User: The target is a PemK family protein from Halobacteria: MTESEPAFDDLERGHIVLAPDPFKSDTDITRPWVVVNNEHHPFDAQQYVVMGLTTQTWYDARVPLNDDDYSHRQAPRDSSIVPHAVASLQPQLITDYVCRVRDEPLDLAVEMLLAYLR
The starting binder is a nanobody: EVQLLESGGGEVQPGGSLRLSCAASGFTDDDDIMSWYRQAPGKQREWVSHIWFDGSTSYAESVKGRFTISRDNAKNTLYLQMSSLRAEDTAVYYCARAIPEGDYYERVWGQGTLVTVKP

Co-folded model of the target and the binder:
């Protein structure tokens, strides 16, 4: 079964894309974000709930991604999900599709975010 | 600082072939995502193809089966082999690289090369 590159208005949970960071003003500067919402999002495919990725290893509040966590391609650099770097992303801001991760690290990242909120 | 220079554009008859090249100069990174885009007169720039650091490729539906993207890391050069060209392929073709720096990527564009497919 061959995984294909998704359209930006047809992303699913686990898709990793490049898009601007709201804290940066330069639109040519992007970072990786992973889609964490499921199809029950009230505006699925028009907006996504995403979490940022980091290459920093000193960051305790992260979910490291191993080679086995990727279901399509791999991130080009050793990466971790940062659950508190959560945002809402519109497809129009996406510049690239990168890779996809399996549900297991995403579930852990969501649990970490919930621990921050409750 | 990375600079990208496209070449290989020109005029071609329908059904013909062209090979575009994009040479990079300056510092480069093996982790780049390399791409071809195109912009027809009066239209928005559209994505054509990507090639990733691991050699995997993807194509816009409109060019699938006719265009082939490739890279030569030793020459720091990206290619687009175009075949079965049609009038609607007429456009300025741009190469681009998303270059990683820290947790971010910076996109760098070439100047473009014109491909004209005669009606």
């Amino acid at each position: 079964m061959t995984e294909s590159e998704p359209a930006f208005d047809d992303l699913e949970r686990g898709h990793i894309v490049l898009a601007p960071d709201p804290f940066k003003s330069d639109t040519d500067i992007t970072r990786p974000w992973v889609v964490v919402n499921n199809e029950h999002h009230p505006f699925d495919a028009q907006q996504y709930v995403v979490m940022g990725l980091t290459t920093q290893t000193w960051y305790d509040a992260r979910v490291p991604l191993n080679d086995d966590d990727y279901s399509h391609r791999q991130a080009p650099r050793d990466s971790s999900i940062v659950p508190h770097a959560v945002a809402s992303l519109q497809p129009q801001l996406i510049t690239d599709y990168v890779c996809r991760v399996r549900d297991e690290p995403l579930d852990l990242a969501v649990e970490m975010l919930l621990a921050y909120l409750r | 600082e990375v600079q990208l220079l496209e070449s290989g554009g020109g005029e071609v008859q329908p059904g013909g072939s062209l090979r575009l090249s994009c040479a990079a100069s300056g510092f480069t990174d093996d982790d780049d995502i390399m791409s071809w885009y195109r912009q027809a007169p009066g239209k928005q720039r559209e994505w054509v193809s990507h090639i990733w650091f691991d050699g995997s490729t993807s194509y816009a539906e409109s060019v699938k089966g006719r265009f082939t993207i490739s890279r030569d890391n030793a020459k720091n050069t990206l290619y687009l082999q175009m075949s079965s060209l049609r009038a609607e392929d007429t456009a300025v073709y741009y190469c681009a690289r998303a270059i990683p720096e820290g947790d971010y990527y910076e996109r760098v564009w070439g100047q473009g090369t014109l491909v004209t497919v005669k009606p």
Where do they meet?

Reply: The nanobody's CDR3 runs along target residues D28 to P32 and reaches the target loops carrying T54, T55 and R77. CDR1 and CDR2 face target R73 to R77, and CDR2 also meets target E5. Numbering is sequential along each chain, with no antibody scheme. All structures and binding outcomes here are computed, not measured.

User: The first candidate is Y105L/R107E. Binder Y105 rests on target L18 and P32 and pairs backbones with T30. Binder R107 pairs backbones with target D28 and forms a salt bridge with D96. Would these swaps likely compromise the binder's hold?

Reply: Yes, likely severely, so the start remains the parent sequence. No reliable binding geometry emerges. Putting a negative charge near target D96 is a plausible cause, though losing the aromatic ring may also matter.

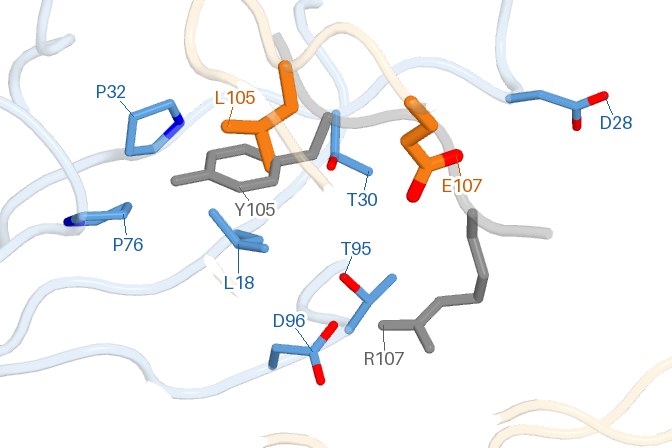
Y105L/R107E near target L18, T30 and D96, with old side chains gray, new ones orange and target residues blue. These views use one predicted model apiece and draw its polar contacts as dashes; some don't hold up in repeat predictions, and the text doesn't count them.

User: Binder G102 hydrogen-bonds through its backbone to target R77. Real talk, is G102I bad news for binding?

Reply: Yes, predicted binding suffers badly, and the nanobody cannot be placed with confidence. The loop may need glycine's flexibility or lack room for a branched side chain.

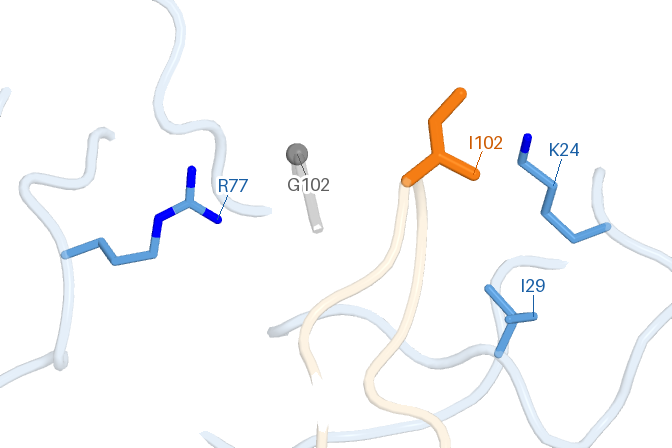
G102I laid onto the parent's pose, near target K24, I29 and R77.

User: Binder P100 touches target R77, binder D103 hydrogen-bonds to target T54 and T55, and binder E106 touches target I29. Would P100Q/D103M/E106D bind any differently from the parent sequence?

Reply: Yes, far more weakly in the prediction, with no dependable pose. Methionine cannot reproduce aspartate's hydrogen bonds, which may contribute, but any of these swaps could be responsible.

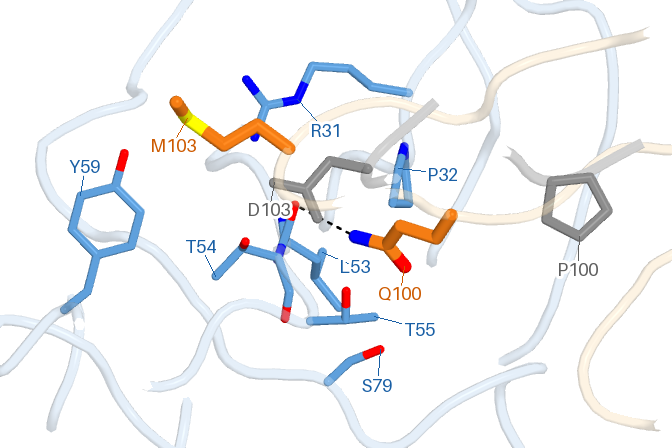
D103M and P100Q near target R31, T54 and T55.

User: Binder F53 lies against target P76, and binder S58 hydrogen-bonds to target E5. Would F53Y/S58N likely compromise the hold?

Reply: Unlikely; it would probably tighten greatly, and this becomes the parent sequence. Binder N58 touches target E5 and hydrogen-bonds to the P6 backbone, while binder Y53 has no stable contact. Elsewhere, binder H50 and R107 gain hydrogen bonds to target D96 and T95 respectively, and some other contacts fade. Asparagine's longer reach may help, but neither swap can take the credit alone.

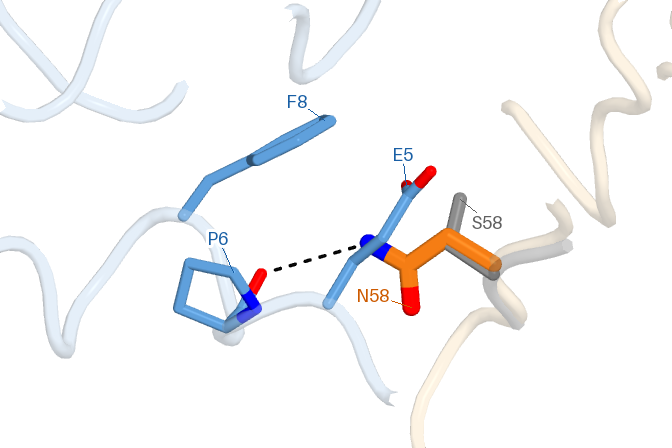
S58N near target E5, P6 and F8, with the old binder laid onto the new pose.

User: Binder D32 has no stable contact, and binder I33 touches target D96. Binder W52 lies against target R73 and V98 and hydrogen-bonds to the Y97 backbone. Is D32Y/I33W/W52P bad news?

Reply: No, good news: predicted binding rises, and all three swaps join the parent sequence. Binder Y32 meets target P76 and R77. Binder W33 covers target L18, D96 and V98 and takes over the Y97 bond, while binder P52 stays against target R73. Binder Y53 now hydrogen-bonds to the backbones of target Q74 and V98, perhaps because relocating the bulky tryptophan gives it room.

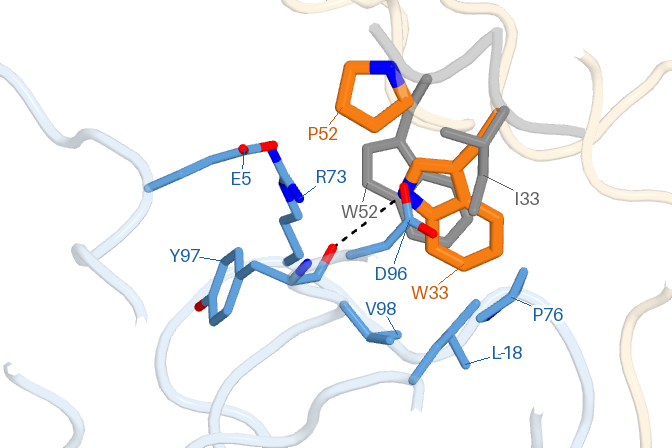
I33W and W52P near target L18, R73, Y97 and V98.

User: Binder N58 now hydrogen-bonds to target E5. Would N58D leave binding any different?

Reply: No, essentially no different in the prediction, so N58 stays. Aspartate loses that bond and sits close to the similarly charged target E5, suggesting this contact carries little weight.

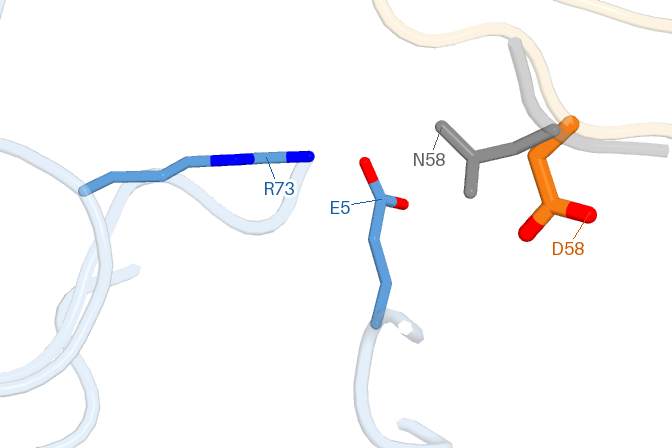
N58D near target E5 and R73.

User: Consider P52L/Y53T/N58D. Binder P52 touches target R73, binder Y53 nestles against target Q74, A75, P76 and V98, and binder N58 bonds to target E5. Would the hold likely be compromised?

Reply: Yes, likely by a wide margin. Binder L52 still meets target R73, but binder T53 only grazes target P76, and binder D54 loses its salt bridge to target R73. Since N58D alone is about neutral, the other two swaps are the likelier causes.

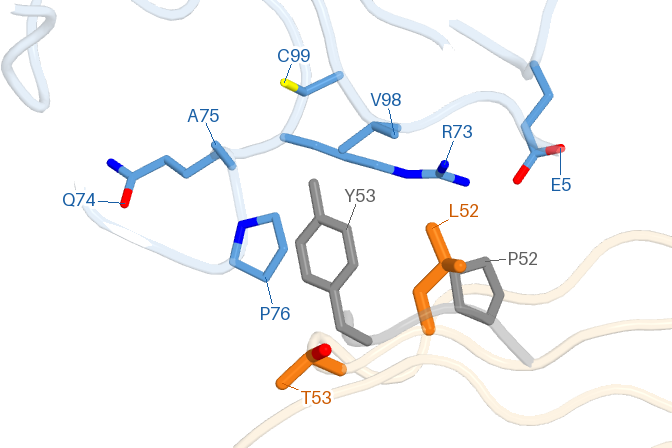
Y53T and P52L near target R73, Q74, P76 and V98.

User: Binder Y105 currently touches target L18, pairs backbones with T30 and hydrogen-bonds to R77. Real talk, is Y105Q bad news?

Reply: Yes, expected binding drops sharply. Glutamine keeps the target L18 contact and T30 pairing but loses the R77 bond, and binder Y32, W33 and E106 each lose a contact. The rigid ring may help organize the surrounding interface.

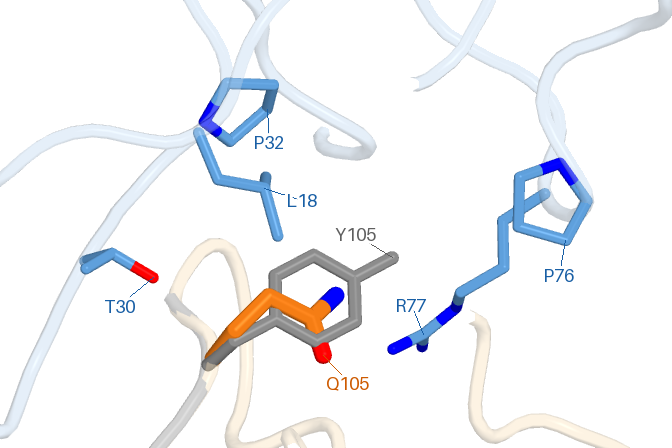
Y105Q near target L18, T30 and R77.

User: Binder A98 makes no lasting target contact. Would A98L bind any differently from the parent sequence?

Reply: Yes, it is predicted to bind more strongly and is carried forward. Leucine just brushes target L18 and D96. Binder P100 gains contact with target R77, while binder W33 loses its bond to target Y97. These contacts do not clearly explain the gain; leucine may fill space at the base of CDR3 and steady the loop.

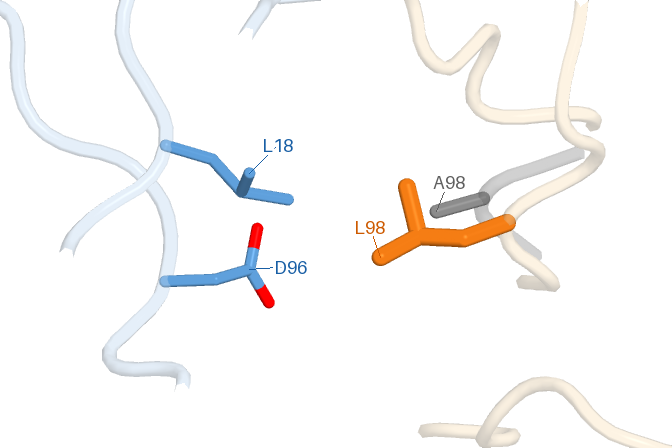
A98L near target L18 and D96.

User: Binder W33 rests on target L18 and V98, binder Y53 bonds to target Q74 and V98, and binder R107 engages target D28 and D96. Would W33V/Y53W/R107L likely compromise the hold?

Reply: Yes, probably drastically. Binder V33 and W53 make only glancing contacts. Binder L107 keeps the backbone pairing with target D28 but cannot form the D96 salt bridge. Lost packing and lost polar bonds could both contribute.

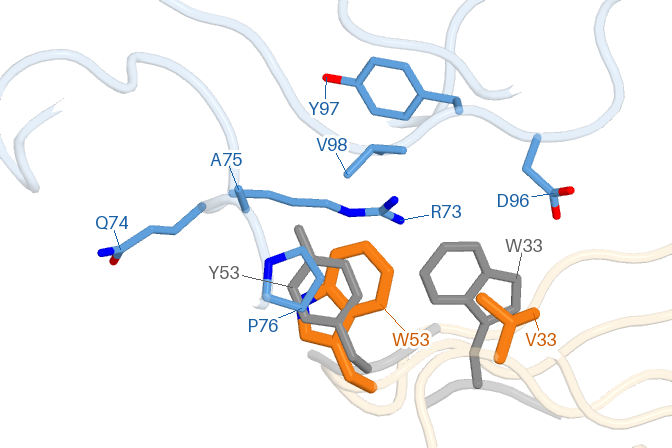
Y53W and W33V near target Q74, P76, D96 and V98.

User: Binder Y53 lies along target R73 to P76 and V98, making those backbone hydrogen bonds. Is Y53T alone bad news?

Reply: Yes, modelled binding suffers. Threonine finds no stable contact. It has a hydroxyl too, but probably lacks the reach and packing surface that tyrosine's ring supplies.

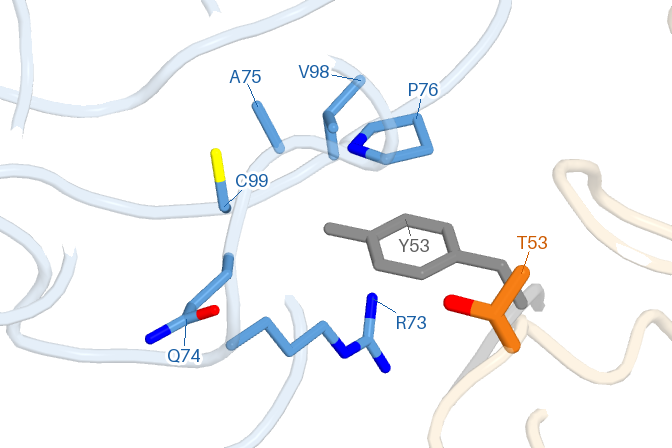
Y53T near target Q74, A75, P76 and V98.

User: Binder Y104 hydrogen-bonds to target D21 and lies across I29, T30 and R31. Would Y104W bind any differently?

Reply: No, predicted binding is essentially unchanged, and the parent sequence keeps Y104. Tryptophan loses target D21 but still covers I29 to R31, so aromatic packing may matter more here than the hydrogen bond.

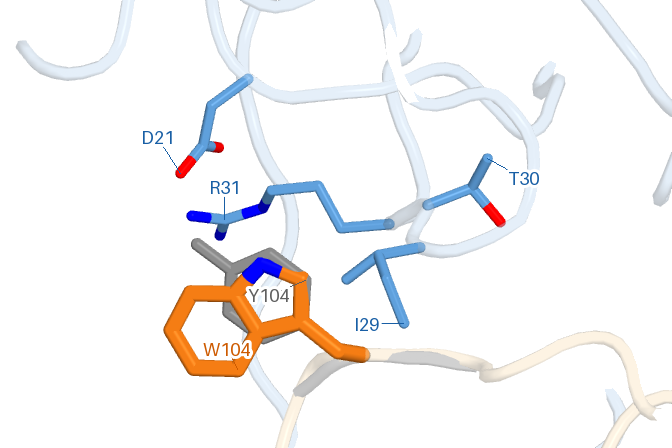
Y104W near target D21, I29, T30 and R31.

User: Binder P52 meets target R73, binder D103 bonds to target T54 and T55, and binder R107 holds target D28 and D96. Would P52L/D103P/R107K likely loosen the grip?

Reply: Yes, likely a great deal, and the pose shifts. Binder L52 touches target R73 and Q74. Binder P103 bonds to target T55 through its backbone but loses T54. Binder K107 touches target D96 without the salt bridge or D28 pairing. Keeping a positive charge may not be enough, though the shift obscures each swap's role.

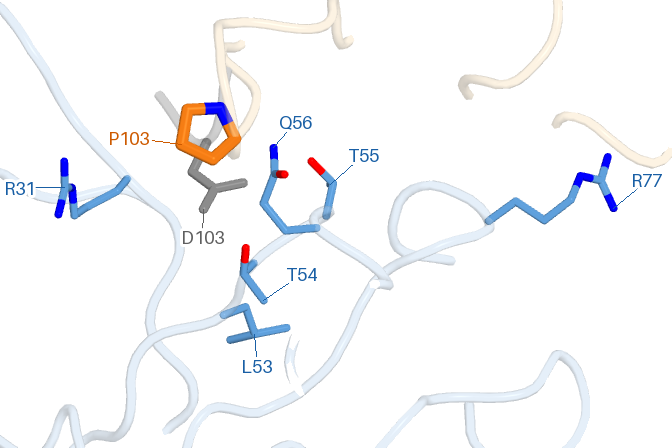
D103P near target T54, T55 and Q56.

User: Binder W33 covers target L18 and V98, binder S56 hydrogen-bonds to target R73, and binder D103 to target T54 and T55. Real talk, is W33A/S56N/D103S bad news?

Reply: Yes, computed binding falls steeply, leaving no trustworthy pose to inspect. Shrinking the side chains at 33 and 103 plausibly weakens separate anchors at once.

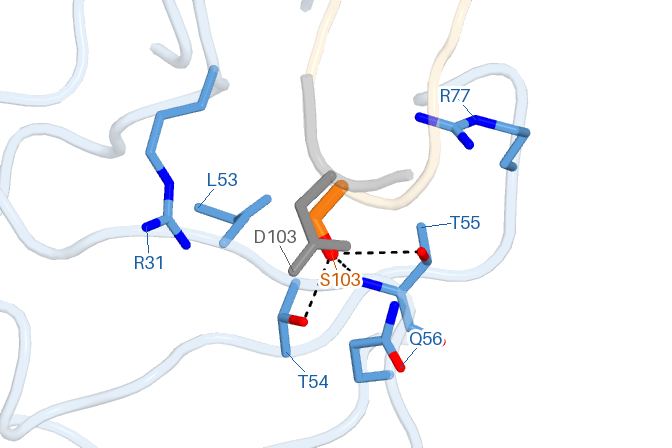
D103S near target T54, T55 and R77.

User: Binder Y32 leans on target P76, and binder W33 on target L18 and V98. Would the candidate Y32E/W33Y bind any differently?

Reply: Yes, it is expected to bind more weakly. Binder E32 has no lasting contact. Binder Y33 hydrogen-bonds to the target Y97 backbone but gives up the hydrophobic packing, and binder Y53 loses target V98. The new polar contacts apparently do not make up for these losses.

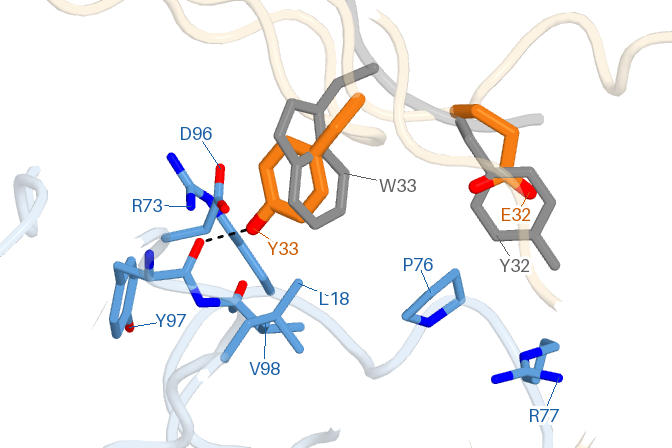
Y32E/W33Y near target L18, P76, Y97 and V98.

User: Binder Y53 bridges target Q74 and V98, while binder Y105 touches target L18 and pairs with T30. Would Y53V/Y105W likely compromise the hold?

Reply: Yes, likely heavily. Binder V53 has no stable contact, while binder W105 spreads over target L18, P32, P76 and V98. The pose shifts, and binder P100 and G102 lose target R77. The larger ring may displace CDR3, but losing Y53 could explain much of the drop.

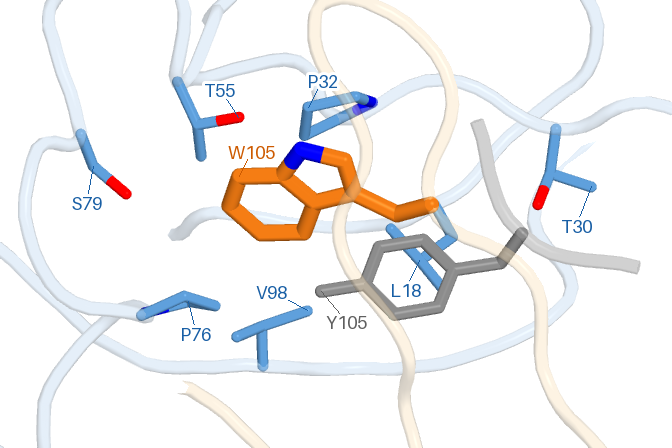
Y105W near target L18, P32, P76 and V98.

User: Which candidate ranks best overall?

Reply: The one carrying D32Y/I33W/W52P/F53Y/S58N/A98L. Its interface is modelled with confidence, and it is predicted to bind far better than the start.

Its sequence is: EVQLLESGGGEVQPGGSLRLSCAASGFTDDDYWMSWYRQAPGKQREWVSHIPYDGSTNYAESVKGRFTISRDNAKNTLYLQMSSLRAEDTAVYYCARLIPEGDYYERVWGQGTLVTVKP

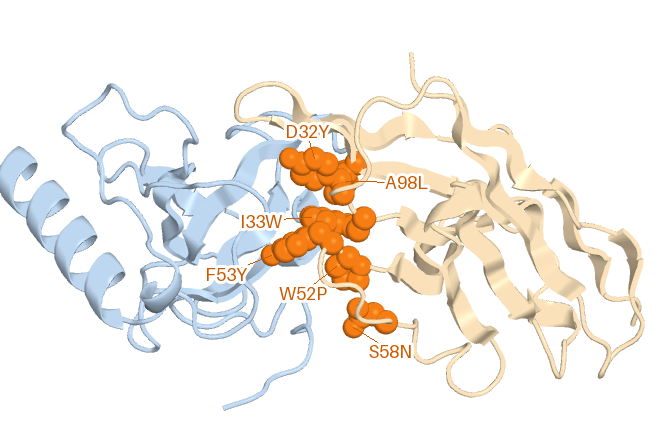
The whole final complex, target pale blue and binder pale orange, with side chains that differ from the start as orange spheres.

User: So what does this target want from a binder?

Reply: The predictions favor a CDR3 that pairs backbones with target D28 and T30, with glycine at binder position 102 and tyrosine at 105 against target L18. Binder position 104 accepts tyrosine or tryptophan, and leucine outperforms alanine at 98. In CDR2, they favor Y53, which packs along target R73 to P76 and hydrogen-bonds to the target backbone. Binder position 58 tolerates asparagine or aspartate.

Evidence from combined swaps is less certain. It favors binder Y32 on target P76, binder W33 on target L18 and V98 alongside a compact binder P52, binder D103 bonding to target T54 and T55, and binder R107 opposite target D96.

The predictions argue against bulk at binder position 102, replacing the rings at 53 or 105 with short or flexible side chains, and combinations that remove W33, D103 or R107.